Biochemist: The target is an anti-sigma factor antagonist from Actinomycetota: MRGNPSPLNIVESRERTRTRVQLQGELDIATVPAVAERLHRLRDRHENVVLDLDELDFIDVRGMRLVLAAADDARRDGWSLAVTRGSRAVRLLLEILGIDDHLPHDGRIP

The starting nanobody, numbered sequentially along its chain, is: QVQLQESGGGLVQAGGSLRLSCAASGITFKDSALAWYRQTPGKQRERIAIILSGVSPLYVDSVKGRFTISRDDAKNTMYLQMNSLIPEDTAVYYCNLVAFPRRGFEQFWGRGTQVTVSS

Computed backbone of the complex, before any changes:
Amino acid sequence: MRGNPSPLNIVESRERTRTRVQLQGELDIATVPAVAERLHRLRDRHENVVLDLDELDFIDVRGMRLVLAAADDARRDGWSLAVTRGSRAVRLLLEILGIDDHLPHDGRIP
Amino acid sequence: QVQLQESGGGLVQAGGSLRLSCAASGITFKDSALAWYRQTPGKQRERIAIILSGVSPLYVDSVKGRFTISRDDAKNTMYLQMNSLIPEDTAVYYCNLVAFPRRGFEQFWGRGTQVTVSS
């Protein structure tokens, strides 16, 4: 069971004013490309996106790089992106790295 | 065995510059988060800059525009360029590395280097 090739589900759902992209499972070097591609398409369509990290079981530095890069990209281009505060795994990594204040958390959707 | 060693600290007059280095052995910087912290007596360590490969560095407001963090992965060395120093920058500066072996993470710290800024 462990070591399967794609231990990540990307669940997209439409909310009234936003598209929620929920990540379930593991966000790492193996799964980052699929998430990056999905976010790029939503950005190109000018969707208001919530990146929902609340169901991540695991995230590493490459997963965090993706999230930070998306947030930085949204800031530069005026793309509306919010990021949830995340699961226990996400919050622990944010605390260790001390970068929580650099993410556009979902209470602040423009 | 992972070891981090800071160098480049010392005494400098206000308005001056210093460049700190942090050399690592026993681990490579690839896929690691690298940071500089500083600590004054009686206070908690403060992370002042962090760099992840492929992402713009992040700084606390008090050093933004004056300090620049960088990394040279080929030399396994991180740097902190400190310009326009003020007495409030006086502290012990620590190198920090967060590595991600398998599905966890580990933190490593240097022993620190003293920076003293005289007015």

Structural biologist: All structures and changes in binding discussed here come from computer predictions rather than laboratory measurements.

Biochemist: The first design combines Leu58→Met and Tyr59→Phe in the binder's CDR2 with Arg103→Glu in CDR3. Leu58 rests against the target's Ile99 and His102, Tyr59 grazes that histidine, and Arg103 forms a salt bridge with target Glu26 while lying against target Phe58. What happens?

Structural biologist: Predicted affinity falls. Met58 keeps the leucine's contacts, but Phe59 and Glu103 have no lasting partners. The binder's Arg102 instead pairs with target Glu26 and Asp28. Putting an acid near this acidic patch may be the cost, though the mutations aren't separated.

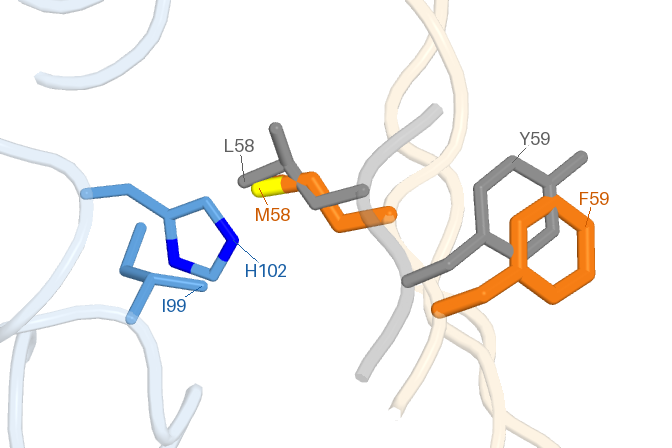
Leu58→Met and Tyr59→Phe beside target Ile99 and His102, with old side chains gray, new ones orange and target residues blue. Here and below, any dashes link polar atoms that lie close in one sampled model; the text goes by what most predictions agree on, which may be fewer bonds.

Biochemist: Back on the starting design, what about Arg103→Tyr alone, at the contact with target Glu26 and Phe58?

Structural biologist: It scores below the start. Tyr103 holds neither partner, although binder Phe105 gains target Leu93. A neutral ring apparently cannot replace the charge pair.

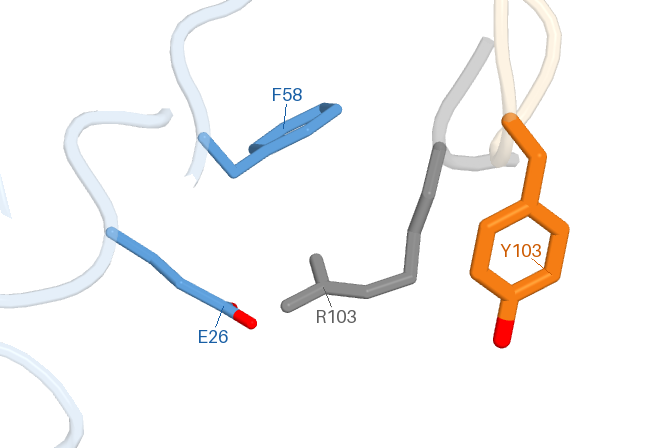
Arg103→Tyr with target Glu26 and Phe58.

Biochemist: Next come Tyr59→Thr and Phe100→Lys. Tyr59 only brushes target His102, while Phe100, in CDR3, sits against target Asp60, Val61 and Leu93.

Structural biologist: Predicted binding is essentially unchanged, so the start stays. Thr59 makes no stable contact, and Lys100 keeps only Asp60. Binder Arg103 and Gln107 lose their contacts, but Arg102 takes over target Glu26 and Phe58 and pairs with Asp28, which may compensate.

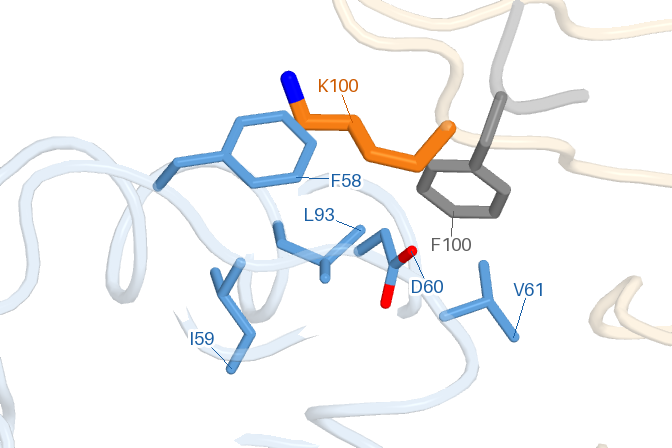
Phe100→Lys with target Phe58, Asp60, Val61 and Leu93.

Biochemist: What about Asp31→Arg, Val55→Lys and Phe105→Leu together? Asp31 in CDR1 pairs with target Arg62, Val55 in CDR2 meets target Arg65 and Leu68, and Phe105 in CDR3 covers target Leu92 and Ile96.

Structural biologist: This design is far inferior by the score. It has no reliable placement on the target, so new contacts can't be read. Repulsion is plausible, since both new positive charges replace residues that faced arginines.

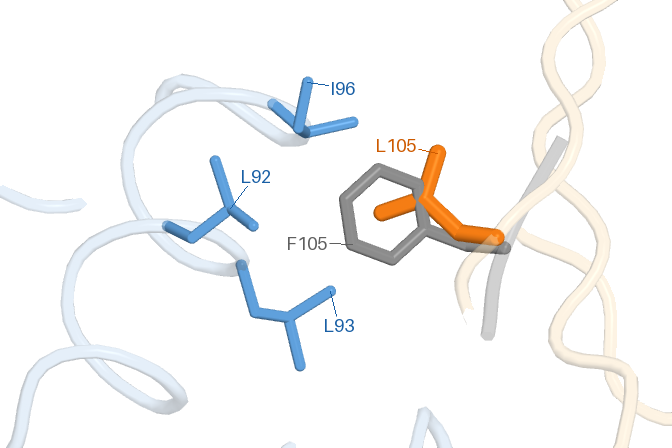
Phe105→Leu near target Leu92, Leu93 and Ile96, with the variant laid onto the earlier design's pose.

Biochemist: And Phe105→Leu by itself, replacing the ring on target Leu92 and Ile96?

Structural biologist: It scores about level with the start, which we keep. Leu105 retains Ile96 but not Leu92, so a smaller hydrophobic side chain seems sufficient. That points to Asp31→Arg, Val55→Lys or both as the previous design's problem.

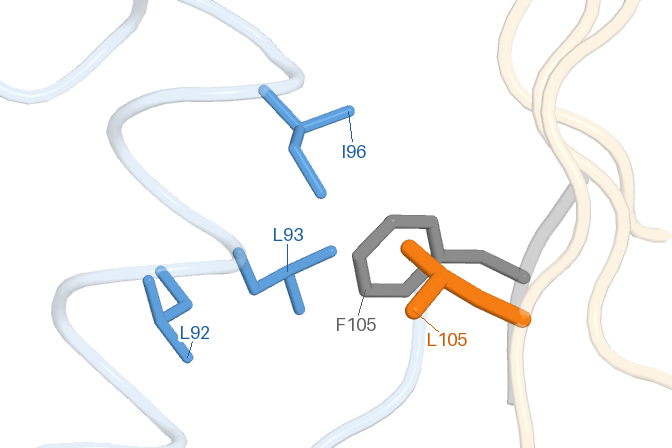
Phe105→Leu with target Leu92, Leu93 and Ile96.

Biochemist: Ser56 in CDR2 just reaches target Asp72. What does Ser56→Arg do?

Structural biologist: Predicted affinity rises, making this the best design so far. Arg56 lies against Asp72 and forms a salt bridge with it. The longer, charged side chain probably earns enough there to outweigh its closeness to target Arg75 and binder Phe100's lost contact with Asp60.

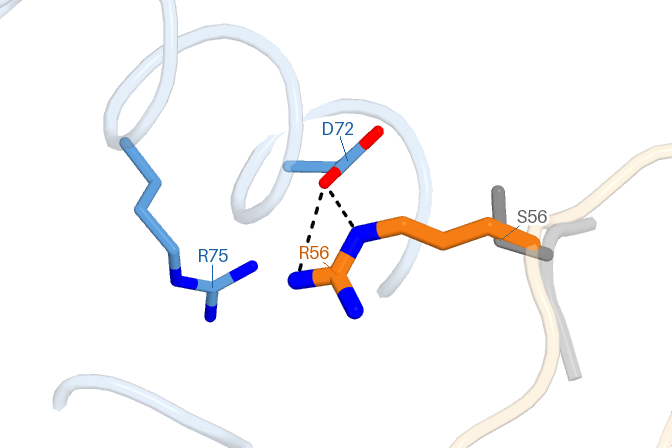
Ser56→Arg with target Asp72 and Arg75.

Biochemist: With Arg56 carried forward, how does Ile50→Leu fare? This CDR2 isoleucine nestles against target Leu97 and Ile99.

Structural biologist: It is predicted to bind worse. Leu50 keeps Leu97 but loses Ile99. The two side chains are equal in size and both hydrophobic, so the position of the branch probably matters.

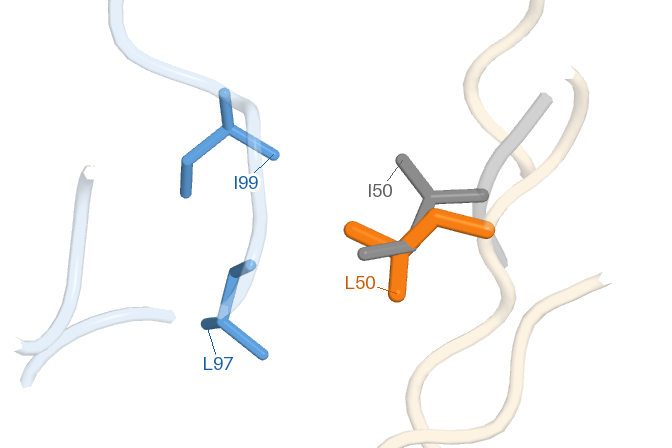
Ile50→Leu with target Leu97 and Ile99.

Biochemist: And Ile50→Tyr, against the same target Leu97 and Ile99?

Structural biologist: That also scores below the best design so far. Tyr50 touches only Ile99. Binder Phe100 picks up Leu97, but binder Leu58 loses Ile99 and Phe105 loses Leu92. The ring may disturb packing that suits isoleucine's shape.

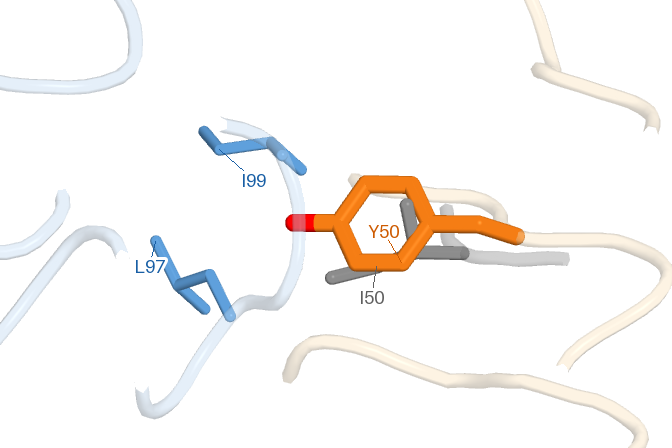
Ile50→Tyr with target Leu97 and Ile99.

Biochemist: Arg103→Gly removes the side chain that meets target Glu26 and Phe58. What follows?

Structural biologist: Predicted binding is reduced. Gly103 has only a faint contact with target Phe58, and the salt bridge is gone. As with glutamate and tyrosine, losing the positive charge is a likely cause.

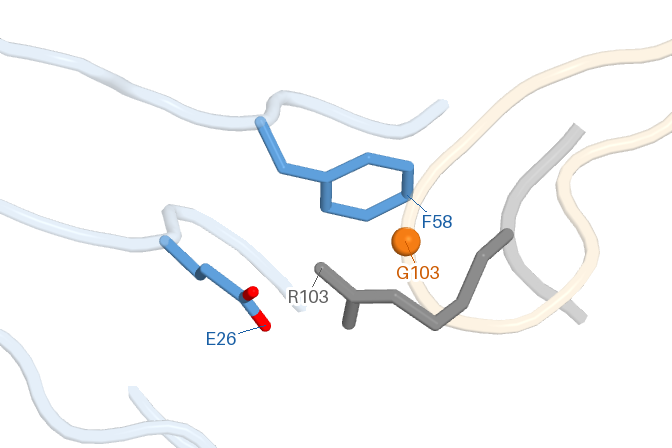
Arg103→Gly with target Glu26 and Phe58.

Biochemist: Leu52 in CDR2 leans on target Val61 and Arg65. How about Leu52→Ser?

Structural biologist: It is inferior by the score. Ser52 scarcely reaches Val61. Nearby, binder Ser53 loses its backbone hydrogen bond to Arg65, Ile50 loses target Ile99, and Phe100 shifts its contacts. Leucine's nonpolar bulk seems to support the surrounding interface.

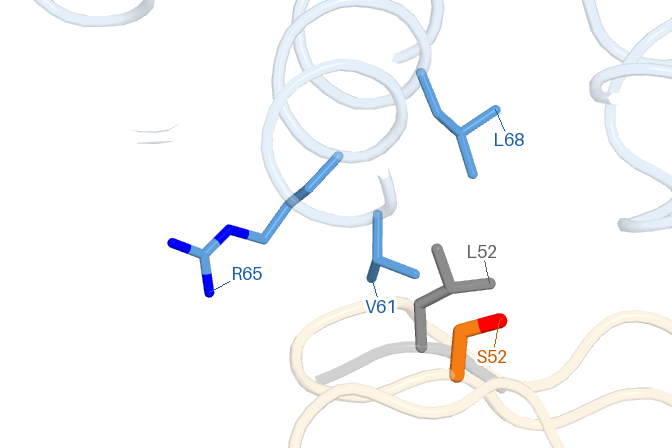
Leu52→Ser with target Val61, Arg65 and Leu68.

Biochemist: Now Asp31→Glu, Leu52→Gln and Ser53→Glu. The originals supply the salt bridge to target Arg62, the packing on Val61 and Arg65, and the backbone hydrogen bond to Arg65, respectively.

Structural biologist: Predicted affinity falls sharply, and no trustworthy binding arrangement emerges. A polar residue at 52 is a suspect, given the serine result, but either glutamate could contribute.

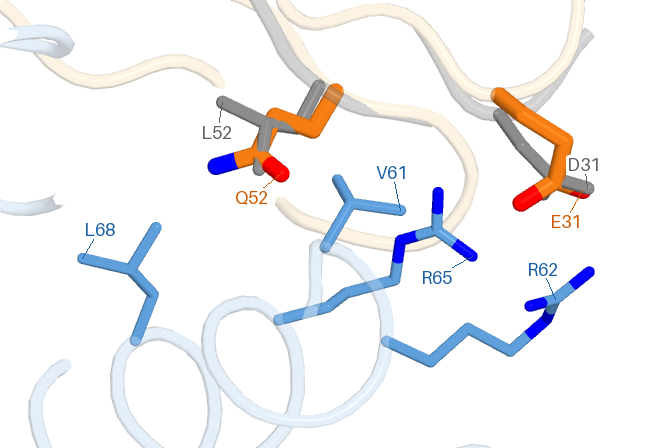
Leu52→Gln and Asp31→Glu with target Val61, Arg62, Arg65 and Leu68.

Biochemist: What about Leu58→Phe with Gly104→Ser? Binder Leu58 contacts target Ile99 and His102, while Gly104 in CDR3 has no consistent partner.

Structural biologist: The pair is superior by the score and becomes the best design so far. The binder's new Phe58 keeps His102 and trades Ile99 for target Leu68, while Ser104 brushes the target's own Phe58. Framework Arg47 adds a hydrogen bond to the backbone of target Ile96, though binder Val98 loses that residue. The ring may fit this surface better, but either mutation could be responsible.

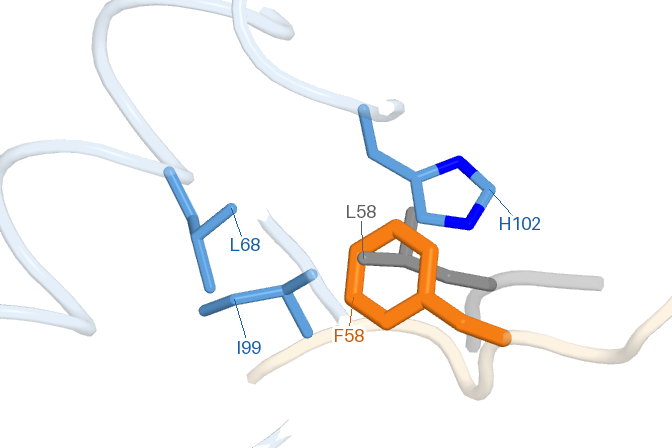
Leu58→Phe with target Leu68, Ile99 and His102.

Biochemist: Keeping those, we come to Leu52→Phe, Ser53→Glu and Phe100→Met. Leu52 now touches target Val61 and Met64, Ser53 has its backbone bond to Arg65, and Phe100 meets Asp60, Val61 and Leu93.

Structural biologist: Predicted binding hardly changes, so none is kept. Phe52 spreads across target Val61, Arg65, Leu68, Leu97 and Ile99. Glu53 preserves the bond, as expected for a backbone interaction, and Met100 exchanges Leu93 for target Phe58. Broader contact brings no net gain, perhaps partly because binder Arg56 now approaches target Arg76.

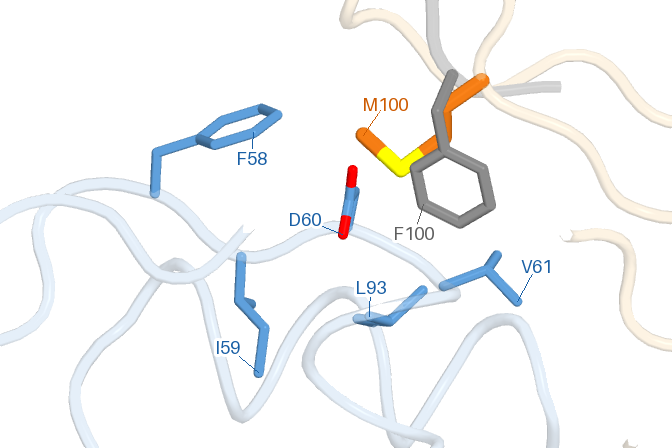
Phe100→Met with target Phe58, Asp60, Val61 and Leu93.

Biochemist: And Leu52→Asn with Arg103→Lys? The leucine sits on target Val61 and Met64, and the arginine pairs with target Glu26.

Structural biologist: This design is predicted to bind worse. Lys103 maintains the salt bridge, whereas Asn52 keeps only Met64, and binder Arg47 and Ile50 lose interactions with target Leu97. I suspect another polar replacement at 52, without being able to clear the lysine.

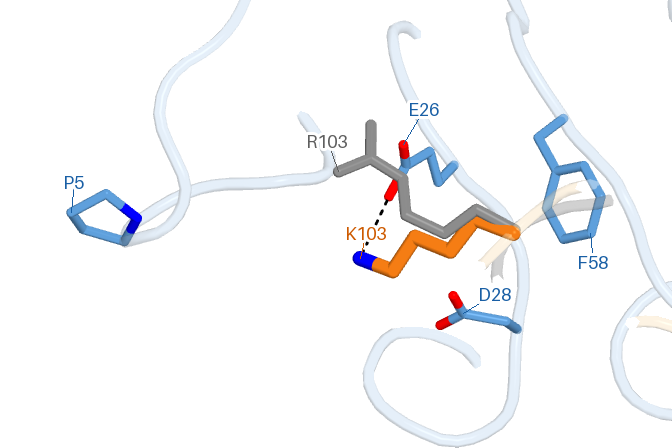
Arg103→Lys with target Pro5, Glu26, Asp28 and Phe58.

Biochemist: Next are Asp31→Leu, at the salt bridge to target Arg62, and Val98→Phe, where CDR3 touches target Leu97.

Structural biologist: The score is about the same, and neither is carried forward. Leu31 only skims Val61 and Arg62, while Phe98 contacts both Leu97 and Ile96. Binder Lys30 is also no longer close to the like-charged Arg62. These changes may offset the missing salt bridge.

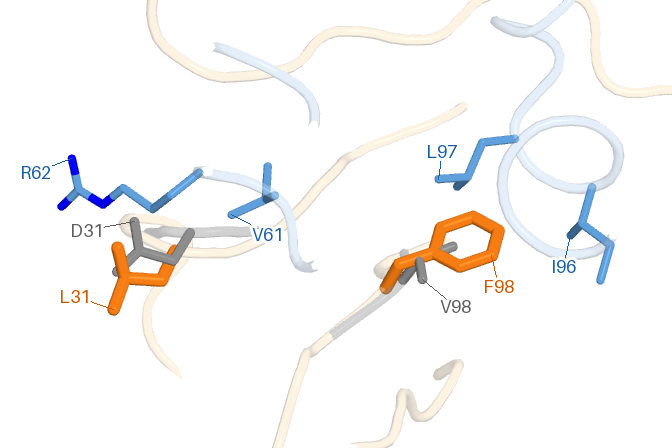
Asp31→Leu and Val98→Phe with target Val61, Arg62, Ile96 and Leu97.

Biochemist: How do Ser104→Thr and Phe105→Tyr fare? Ser104 grazes target Phe58, and Phe105 now rests on target Leu93 and Ile96.

Structural biologist: Predicted binding is reduced. Thr104 still just grazes that ring, Tyr105 moves from Leu93 to Leu92 while keeping Ile96, and binder Val98 loses target Leu97. CDR3 may sit less well, but the contacts don't identify which mutation is responsible.

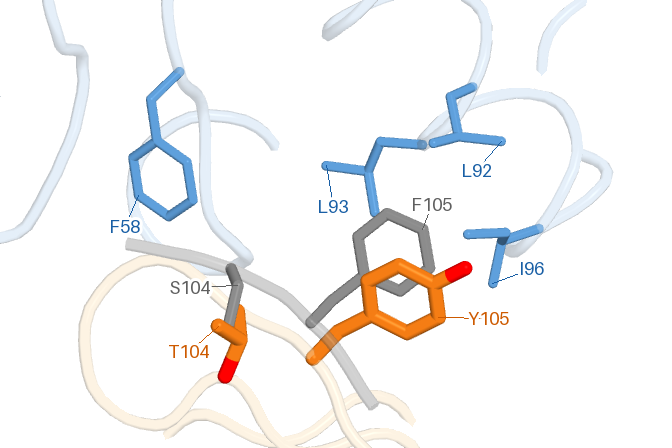
Phe105→Tyr and Ser104→Thr with target Phe58, Leu92, Leu93 and Ile96.

Biochemist: What about Phe105→Tyr alongside Ala33→Val in CDR1 and Gly54→Glu in CDR2? Phe105 contacts target Leu93 and Ile96, while Ala33 lightly touches Leu97 and Gly54 lightly touches Arg65.

Structural biologist: This scores above the best design so far and replaces it. Val33 packs against target Val61, Glu54 remains marginal at Arg65, and Tyr105 keeps only Leu93. Binder Leu52 gains target Leu68, Ser53 gains a hydrogen bond to Arg65, and Ile50 shifts from Leu97 to Gly98. Added nonpolar packing and an acid near arginine could both help. Tyr105 appears in designs with opposite outcomes, so its own effect is unclear.

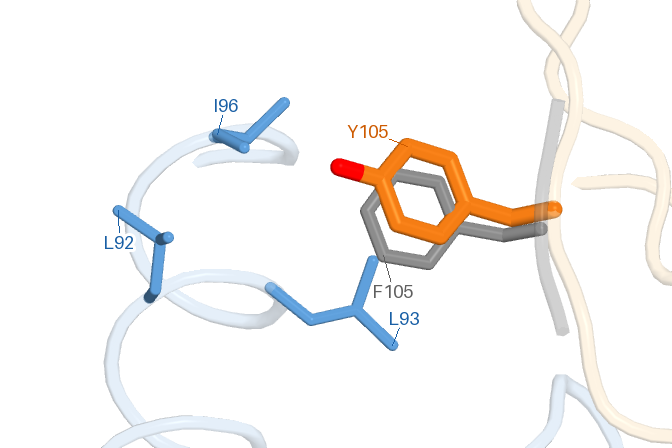
Phe105→Tyr with target Leu92, Leu93 and Ile96.

Biochemist: On that background, what do Arg102→Val and Gln107→Met in CDR3 do? Arg102 has no persistent target contact, and Gln107 only brushes target Ile96.

Structural biologist: The design is predicted to bind much worse. Neither new side chain engages the target steadily. Binder Arg47 and Ile50 lose packing on Gly98, and Leu52 loses Val61, though other hydrophobic contacts appear. The contacts don't explain so large a drop. Arg102 might contribute through longer-range attraction to target Glu26 and Asp28.

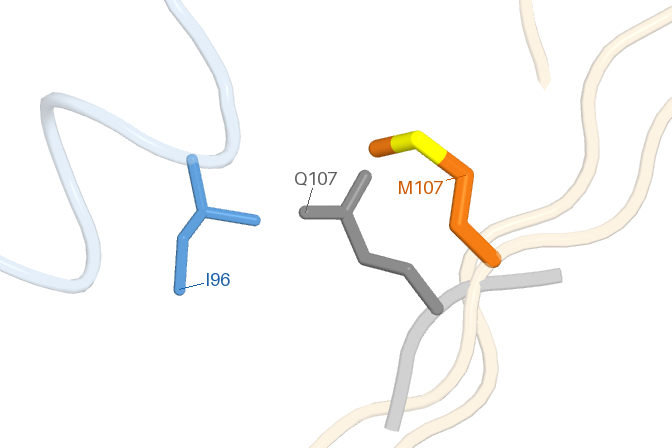
Gln107→Met with target Ile96.

Biochemist: Which design is best overall?

Structural biologist: The one carrying Ala33→Val, Gly54→Glu, Ser56→Arg, Leu58→Phe, Gly104→Ser and Phe105→Tyr. It is predicted to bind far better than the start, with moderate confidence in the modelled interface. Its sequence is: QVQLQESGGGLVQAGGSLRLSCAASGITFKDSVLAWYRQTPGKQRERIAIILSEVRPFYVDSVKGRFTISRDDAKNTMYLQMNSLIPEDTAVYYCNLVAFPRRSYEQFWGRGTQVTVSS

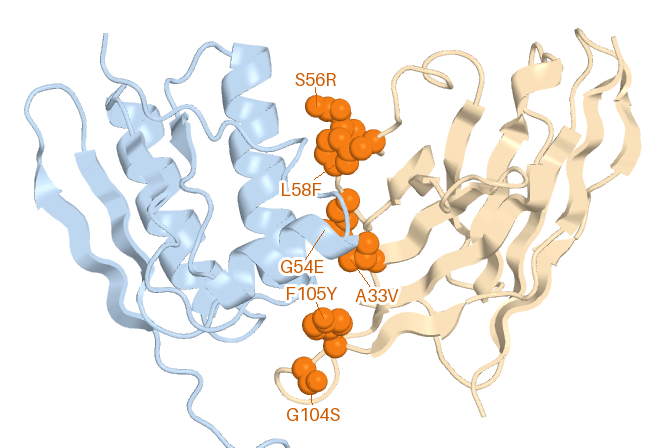
The final complex, with the target pale blue, the binder pale orange and side chains that differ from the start as orange spheres.

Biochemist: So what does this target want from a binder?

Structural biologist: The predictions favor nonpolar packing on its helices, flanked by matched charges. Binder Val33, Leu52, Val55, Phe58, Val98, Phe100 and Tyr105 together cover target Val61, Met64, Leu68, Leu93 and Leu97. Isoleucine is preferred at 50, and 52 appears to need hydrophobic bulk, while 100 and 105 seem more tolerant. Framework Arg47 bonds to the target backbone at Ile96 and Leu97, and Ser53 to target Arg65.

Around this core, they favor binder arginines at 56, facing target Asp72, and at 103, facing target Glu26. Asp31 complements target Arg62 and Arg65, although its salt bridging can be traded away in combination.

They argue against leucine or tyrosine at binder position 50, polar residues at 52, and removing the positive charge at 103. With less certainty, because these mutations come in groups, they also disfavor positive charges at 31 and 55 and replacing Arg102 and Gln107 with hydrophobic residues.